Mutational analysis of a minibinder against protein-disulfide reductase

The target is a protein-disulfide reductase from Ecdysozoa.

Target sequence: DKVVGLYFSAHWCPPCRQFTPVLRDFYGELEDSGEFEVVFVSFDRSEADLKKYMDEAHGDWYYVPFGSPKIQELATKYGVSGIPALIIIKGDGKEITKNGRADVQGKPPKAALSAWKAA

Starting binder sequence: QSSSKYVKVLDEEVLKQFSDDILELFLDIIAHRLERSDDLSPEEREALYEQYRQIKEILEKRKAERSQ

Structure prediction before any mutation:
Amino acid sequence: DKVVGLYFSAHWCPPCRQFTPVLRDFYGELEDSGEFEVVFVSFDRSEADLKKYMDEAHGDWYYVPFGSPKIQELATKYGVSGIPALIIIKGDGKEITKNGRADVQGKPPKAALSAWKAA
Amino acid sequence: QSSSKYVKVLDEEVLKQFSDDILELFLDIIAHRLERSDDLSPEEREALYEQYRQIKEILEKRKAERSQ
Repeated sequence: DKVVGLYFSAHWCPPCRQFTPVLRDFYGELEDSGEFEVVFVSFDRSEADLKKYMDEAHGDWYYVPFGSPKIQELATKYGVSGIPALIIIKGDGKEITKNGRADVQGKPPKAALSAWKAA
Repeated sequence: QSSSKYVKVLDEEVLKQFSDDILELFLDIIAHRLERSDDLSPEEREALYEQYRQIKEILEKRKAERSQ
């Protein structure tokens, strides 16, 4: 069963820049399992800023194209009002938790993944 | 220098777990990457095309199943 983290973030956001490398390291611990995937949903103000942020700090994961209407659609669907936000969903789109950032910071990676899968 | 990072493909078994909305999101992600694929090797570009085709096939099969 695959768990997806929708990571709402931006390069101009200092707490985002602090969290992103933590998420990158967390992701790296789980990447080979194939059970956790991240999609960066950027609130950056240009495509250049989005790409620079990914190159400097992000893990080897996906991003929603700059300018895509899906950025606002995802933010609305999952009730995102501030960044950084890590919304954990199942592959079918069902929200597991809005507190993914806290889980990443407070639990070992395998423990967090197990909790998300059990939800 | 990040070219090899962008040829990440998901297994078909993983894609089959995704909802139609999530699959459509990944179609946009892949199409966007293909539009900016001049830096990719032919092998890398083909891998993205194959993933795009796989996702489209899953969606079409689901649409056909709903029509029956």

All structures and binding effects described here come from computation rather than experiment.

Candidate 1, F26L/I29Y, is a poorer predicted binder than the starting design, which remains the running best. Both mutations lie in binder helix 2. Phe26 rests against target Val39 and Tyr62, whereas the smaller leucine reaches only Tyr62. Tyr29 touches the same target residues as isoleucine, Tyr62 and Tyr63. Thinner hydrophobic packing may be responsible, although the two mutations cannot be separated.

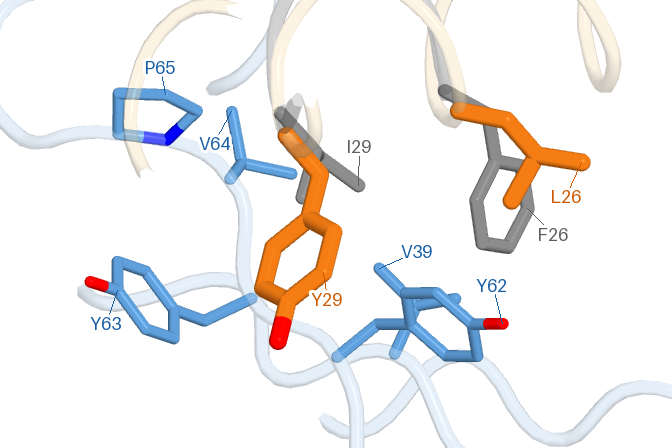
I29Y and F26L near target Val39, Tyr62 and Tyr63, with old side chains gray, new ones orange and target residues blue. Throughout, dashed lines are the polar contacts of just the one model drawn; some don't hold up in repeat predictions, and the text doesn't count them.

Candidate 2 carries D28E in helix 2, which is predicted to be helpful. Aspartate already forms a salt bridge with target Lys70. Glutamate keeps it, and its extra methylene apparently provides the reach to hydrogen-bond with target Ser68 and lie against Pro65. This design becomes the running best.

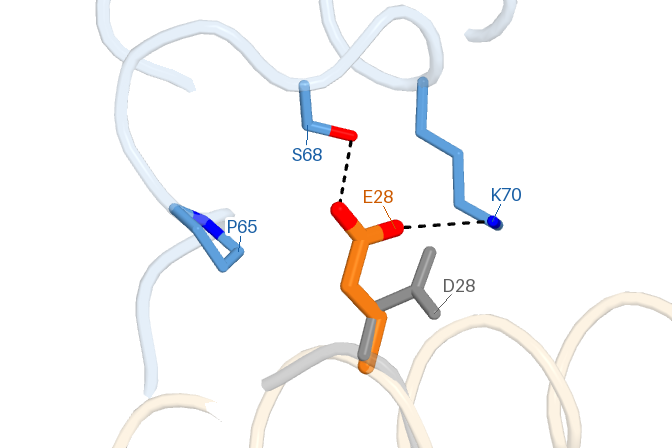
D28E beside target Pro65, Ser68 and Lys70.

In candidate 3, K8R/Q17A/F18N/R36P is predicted to be severely damaging and is discarded. In the running best, binder Lys8 bonds to target Tyr27, Glu37 and the Asp60 backbone, and Gln17 to the backbone of target Asp1 and Lys2. Phe18 covers target Lys2, Val4 and Gly91, while Arg36 pairs with target Glu47. The mutant yields no reliable model of the complex, so the decisive change is unknown.

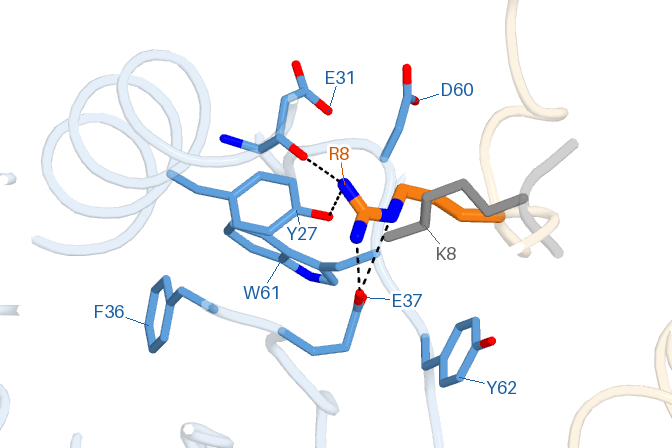
K8R among target Tyr27, Glu37, Asp60 and Tyr62.

Candidate 4, S2P/E12V/I29M/A31G, is a better predicted binder, and all four mutations are carried forward. Only position 29 touches the target consistently. Methionine retains the contacts of isoleucine with target Tyr62 and Tyr63 and adds Val39 and Val64. A flexible, unbranched chain plausibly fits this hydrophobic patch better, though the other mutations may contribute.

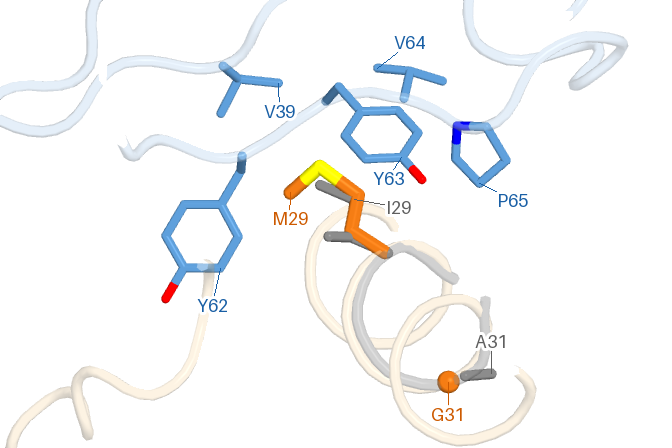
I29M and A31G with target Val39, Tyr62, Tyr63 and Val64.

Candidate 5 combines Q17M/F18Q/S19R/E28V and is a far poorer predicted binder, with no dependable placement on the target. Binder Gln17 only grazes the surface in the running best, but Phe18 and Ser19 engage the target loop at Gly91 and Asp92. Valine cannot reproduce the bonds from Glu28 to target Ser68 and Lys70, so two neighboring attachments may be disturbed together.

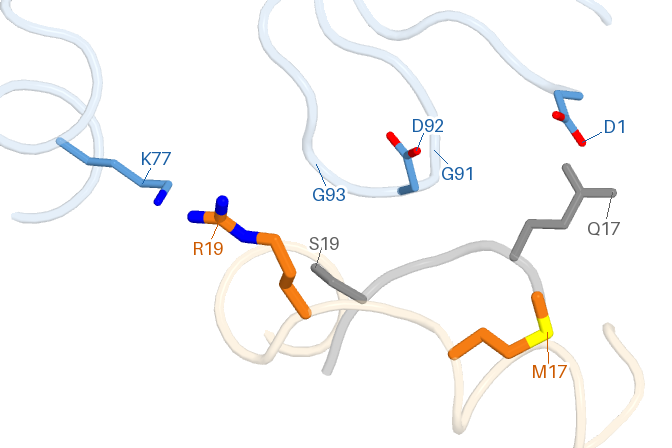
S19R and Q17M near target Asp1, Gly91 and Asp92.

For candidate 6, D21E/I22L is predicted to be advantageous, and both mutations join the running best. Near the start of helix 2, Glu21 preserves the salt bridge of aspartate to target Lys77 and also lies against that residue. Binder position 22 shifts its contact from target Gly93 to Gly91, and Leu25 gains target Val64. The helix may therefore sit more snugly.

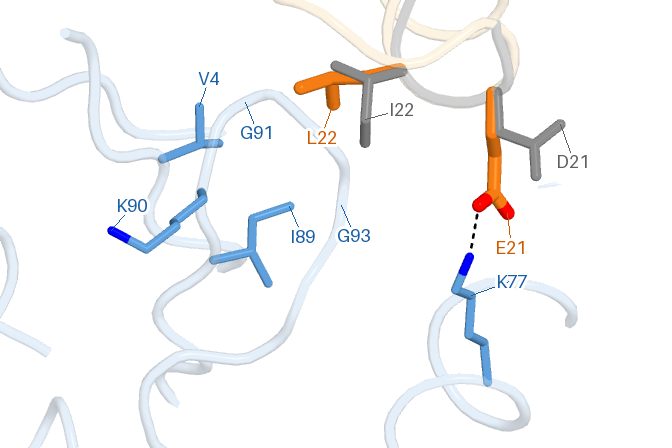
I22L and D21E with target Lys77, Gly91 and Gly93.

Candidate 7, the single mutation H32L, is a much poorer predicted binder. In helix 2, His32 contacts target Tyr63 and Pro65 and hydrogen-bonds to Tyr63. Leucine keeps both contacts but cannot form the bond. The site may prefer a flat, polar ring, although one lost bond hardly explains so large a decline.

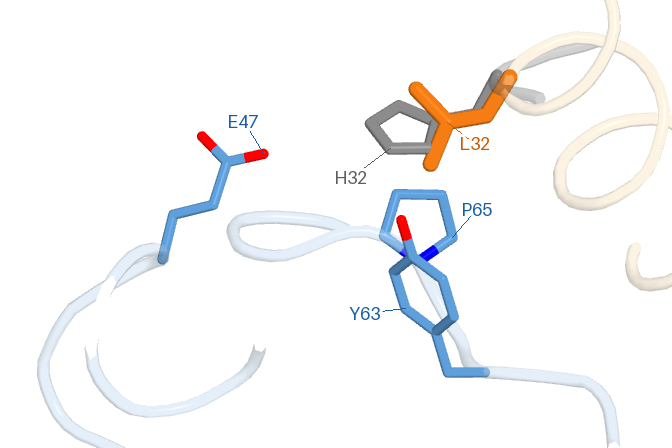
H32L beside target Glu47, Tyr63 and Pro65.

The mutations of candidate 8, F18Y/E24W/M29W/Q51L, are predicted to be very harmful. Binder Tyr18 adds a contact with target Lys2, and positions 24 and 51 give up only marginal ones. Trp29 still meets target Tyr62 and Tyr63 but loses Val39 and Val64, perhaps because its rigid ring cannot follow the path of methionine. Binder Lys8 also disengages from target Tyr27, Asp60 and Tyr62, suggesting a wider disturbance.

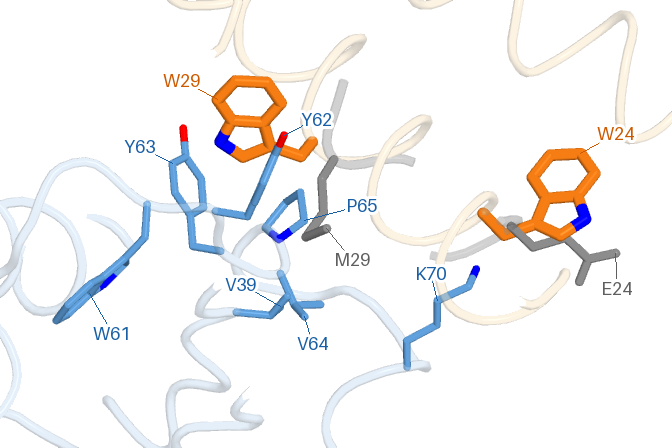
M29W and E24W near target Val39, Tyr62, Tyr63, Val64 and Lys70.

Candidate 9 introduces V14T/I30A, which is predicted to be harmless but brings no gain and is not retained. In helix 1, threonine touches target Lys2 as the similarly shaped valine does. In helix 2, alanine gives up only a glancing contact with target Tyr62. The hydrogen bond from binder His32 to target Tyr63 also disappears, implying that this bond is dispensable.

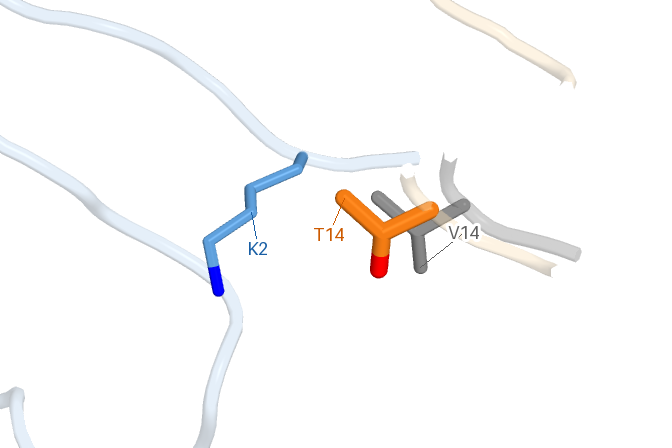
V14T next to target Lys2.

With L10I/S19A/L25N/E28Q, candidate 10 is a far poorer predicted binder, and its bound arrangement is uncertain. In the running best, Leu10 touches target Lys2, Ser19 meets target Gly91 and Asp92, and Leu25 nestles among target Val64, Lys70 and Leu74. Asn25 would put a polar amide on that largely nonpolar surface, and Gln28 would remove the charge paired with target Lys70. Either could contribute.

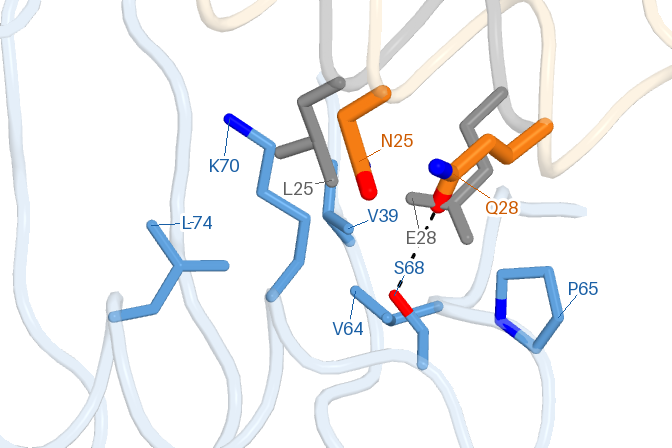
L25N and E28Q with target Val64, Ser68, Lys70 and Leu74.

In candidate 11, Y6F/F26N/E28D/M29K is predicted to be highly damaging, and no trustworthy complex emerges. Binder Tyr6 only brushes target Asp60 beforehand, whereas Phe26 and Met29 cover the hydrophobic patch around target Val39 and Tyr62. An amide and a charged amine are probably costly to bury there, and Asp28 reverses the favorable mutation of candidate 2.

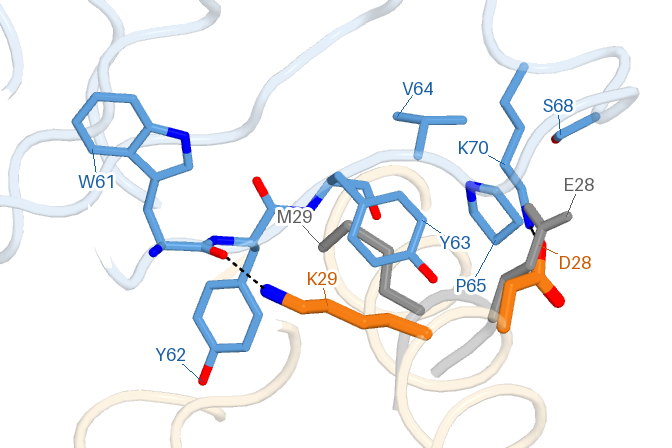
M29K and E28D near target Tyr62, Val64, Ser68 and Lys70.

Candidate 12, K5M/E28A, is a poorer predicted binder than the running best. Position 5, in the binder's N-terminal loop, only skims the target with either side chain. Ala28 still touches target Lys70 but forfeits the salt bridge, the hydrogen bond to Ser68 and the contact with Pro65, making it the likelier cause.

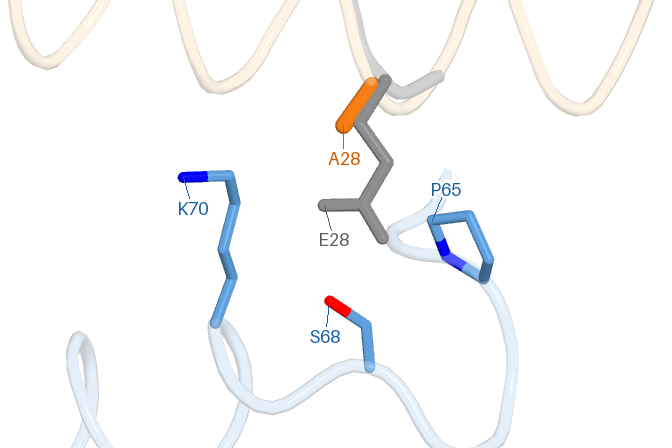
E28A beside target Pro65, Ser68 and Lys70.

Candidate 13 carries V7S/Y49R, which is predicted to be helpful, and becomes the running best. Neither position, in the N-terminal loop and helix 3 respectively, contacts the target consistently before or after mutation. The benefit may be indirect: binder Tyr6 now meets target Met54, and Lys8 gains a backbone hydrogen bond to target Tyr62. Binder His32 meanwhile loses its bond to target Tyr63.

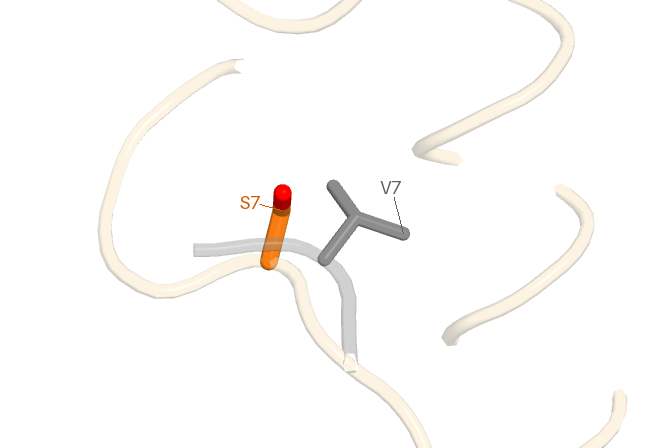
V7S, with no target residue near enough to be drawn.

In candidate 14, R36N is predicted to be tolerated, leaving the running best unchanged. Binder Arg36, in the loop after helix 2, forms a salt bridge with target Glu47 but also lies near the positive charge of target Lys51. Asparagine makes no lasting contact, so the lost attraction and the relieved repulsion may cancel.

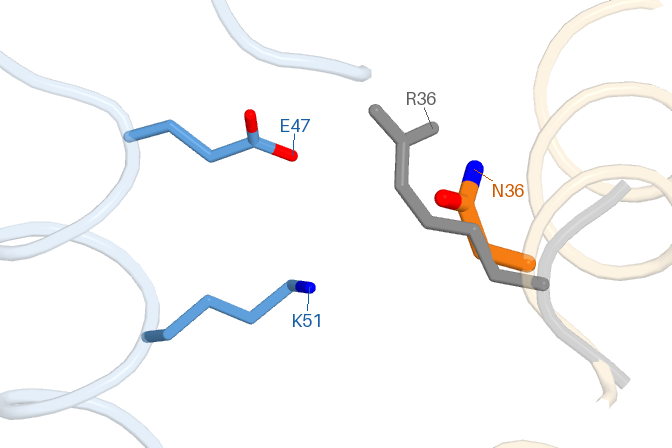
R36N with target Glu47 and Lys51.

Candidate 15 makes the loop mutation K8Y, which is predicted to be harmful. Tyrosine lies against target Asp60 and Tyr62 and keeps the backbone bond to Tyr62. It lacks the salt bridge of lysine to target Glu37 and its hydrogen bonds to Tyr27 and the Asp60 backbone. This oxygen-rich site appears to favor an ammonium group, and new contacts from binder Ser7 and Gln51 do not compensate.

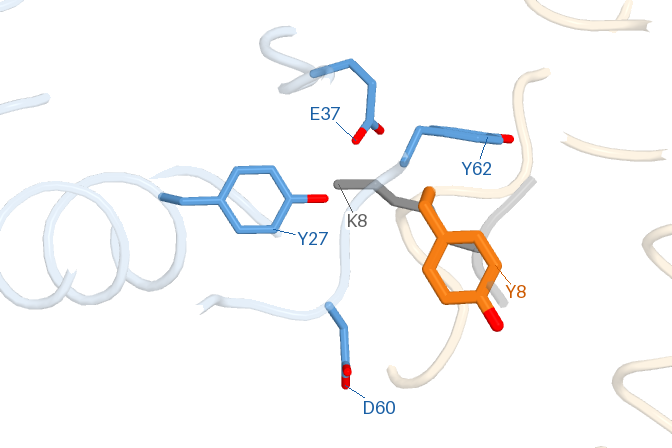
K8Y near target Tyr27, Glu37, Asp60 and Tyr62, with the old binder superimposed on the new pose.

Candidate 16, V14I/S19N, is neither a better nor a poorer predicted binder and is not adopted. Ile14 touches target Lys2 just as valine does. Asn19 keeps the backbone-to-backbone hydrogen bond with target Gly91 and adds a bond to the Asp92 backbone, which may gain little in competition with water.

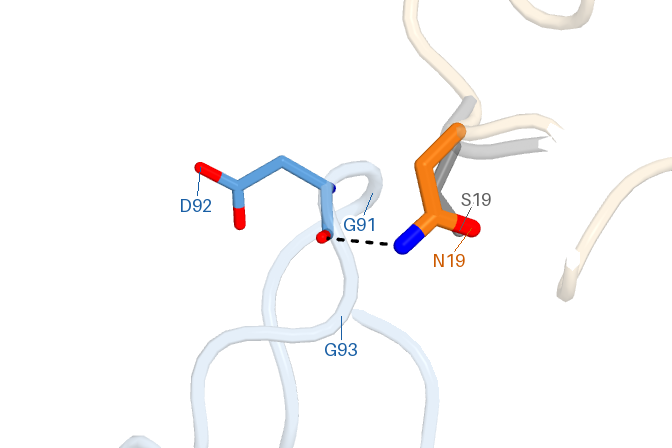
S19N beside target Gly91, Asp92 and Gly93.

The best design overall is candidate 13, which accumulates S2P/V7S/E12V/D21E/I22L/D28E/I29M/A31G/Y49R. It is a far better predicted binder than the starting design, and its interface is modelled with confidence.

Final binder sequence: QPSSKYSKVLDVEVLKQFSDELLELFLEMIGHRLERSDDLSPEEREALREQYRQIKEILEKRKAERSQ

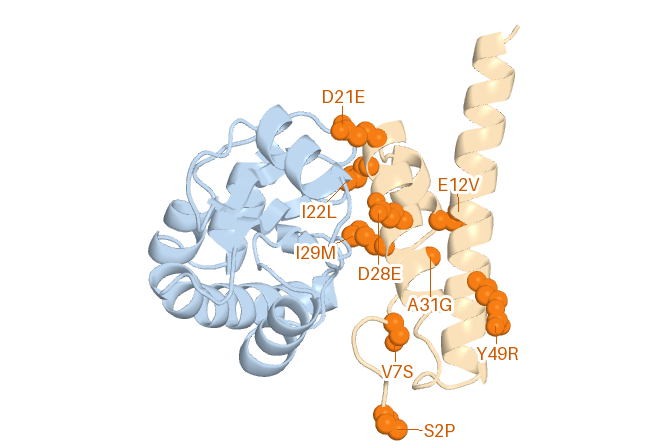
The final complex, with the target pale blue, the binder pale orange and side chains that differ from the start as orange spheres.

The predictions favor a binder whose helix 2 lays nonpolar side chains over target Val39, Tyr62, Tyr63, Val64 and Leu74, with leucine at 25, phenylalanine at 26 and a flexible methionine at 29. Glutamates at 21 and 28 border this patch and pair with target Lys77 and Lys70, although only at 28 is the advantage over aspartate isolated. Histidine is preferred to leucine at 32, apparently for more than its hydrogen bond. Outside the helix, lysine at 8 suits target Tyr27, Glu37 and Asp60, and the backbone at 19 holds target Gly91. Binder positions 14, 30 and 36 accept the substitutions tried, and 19 accepts asparagine. The predictions disfavor tyrosine at 8 and, on the less direct evidence of combined mutations, polar residues at 25, 26 or 29, large aromatic rings at 29, and loss of the negative charge at 28.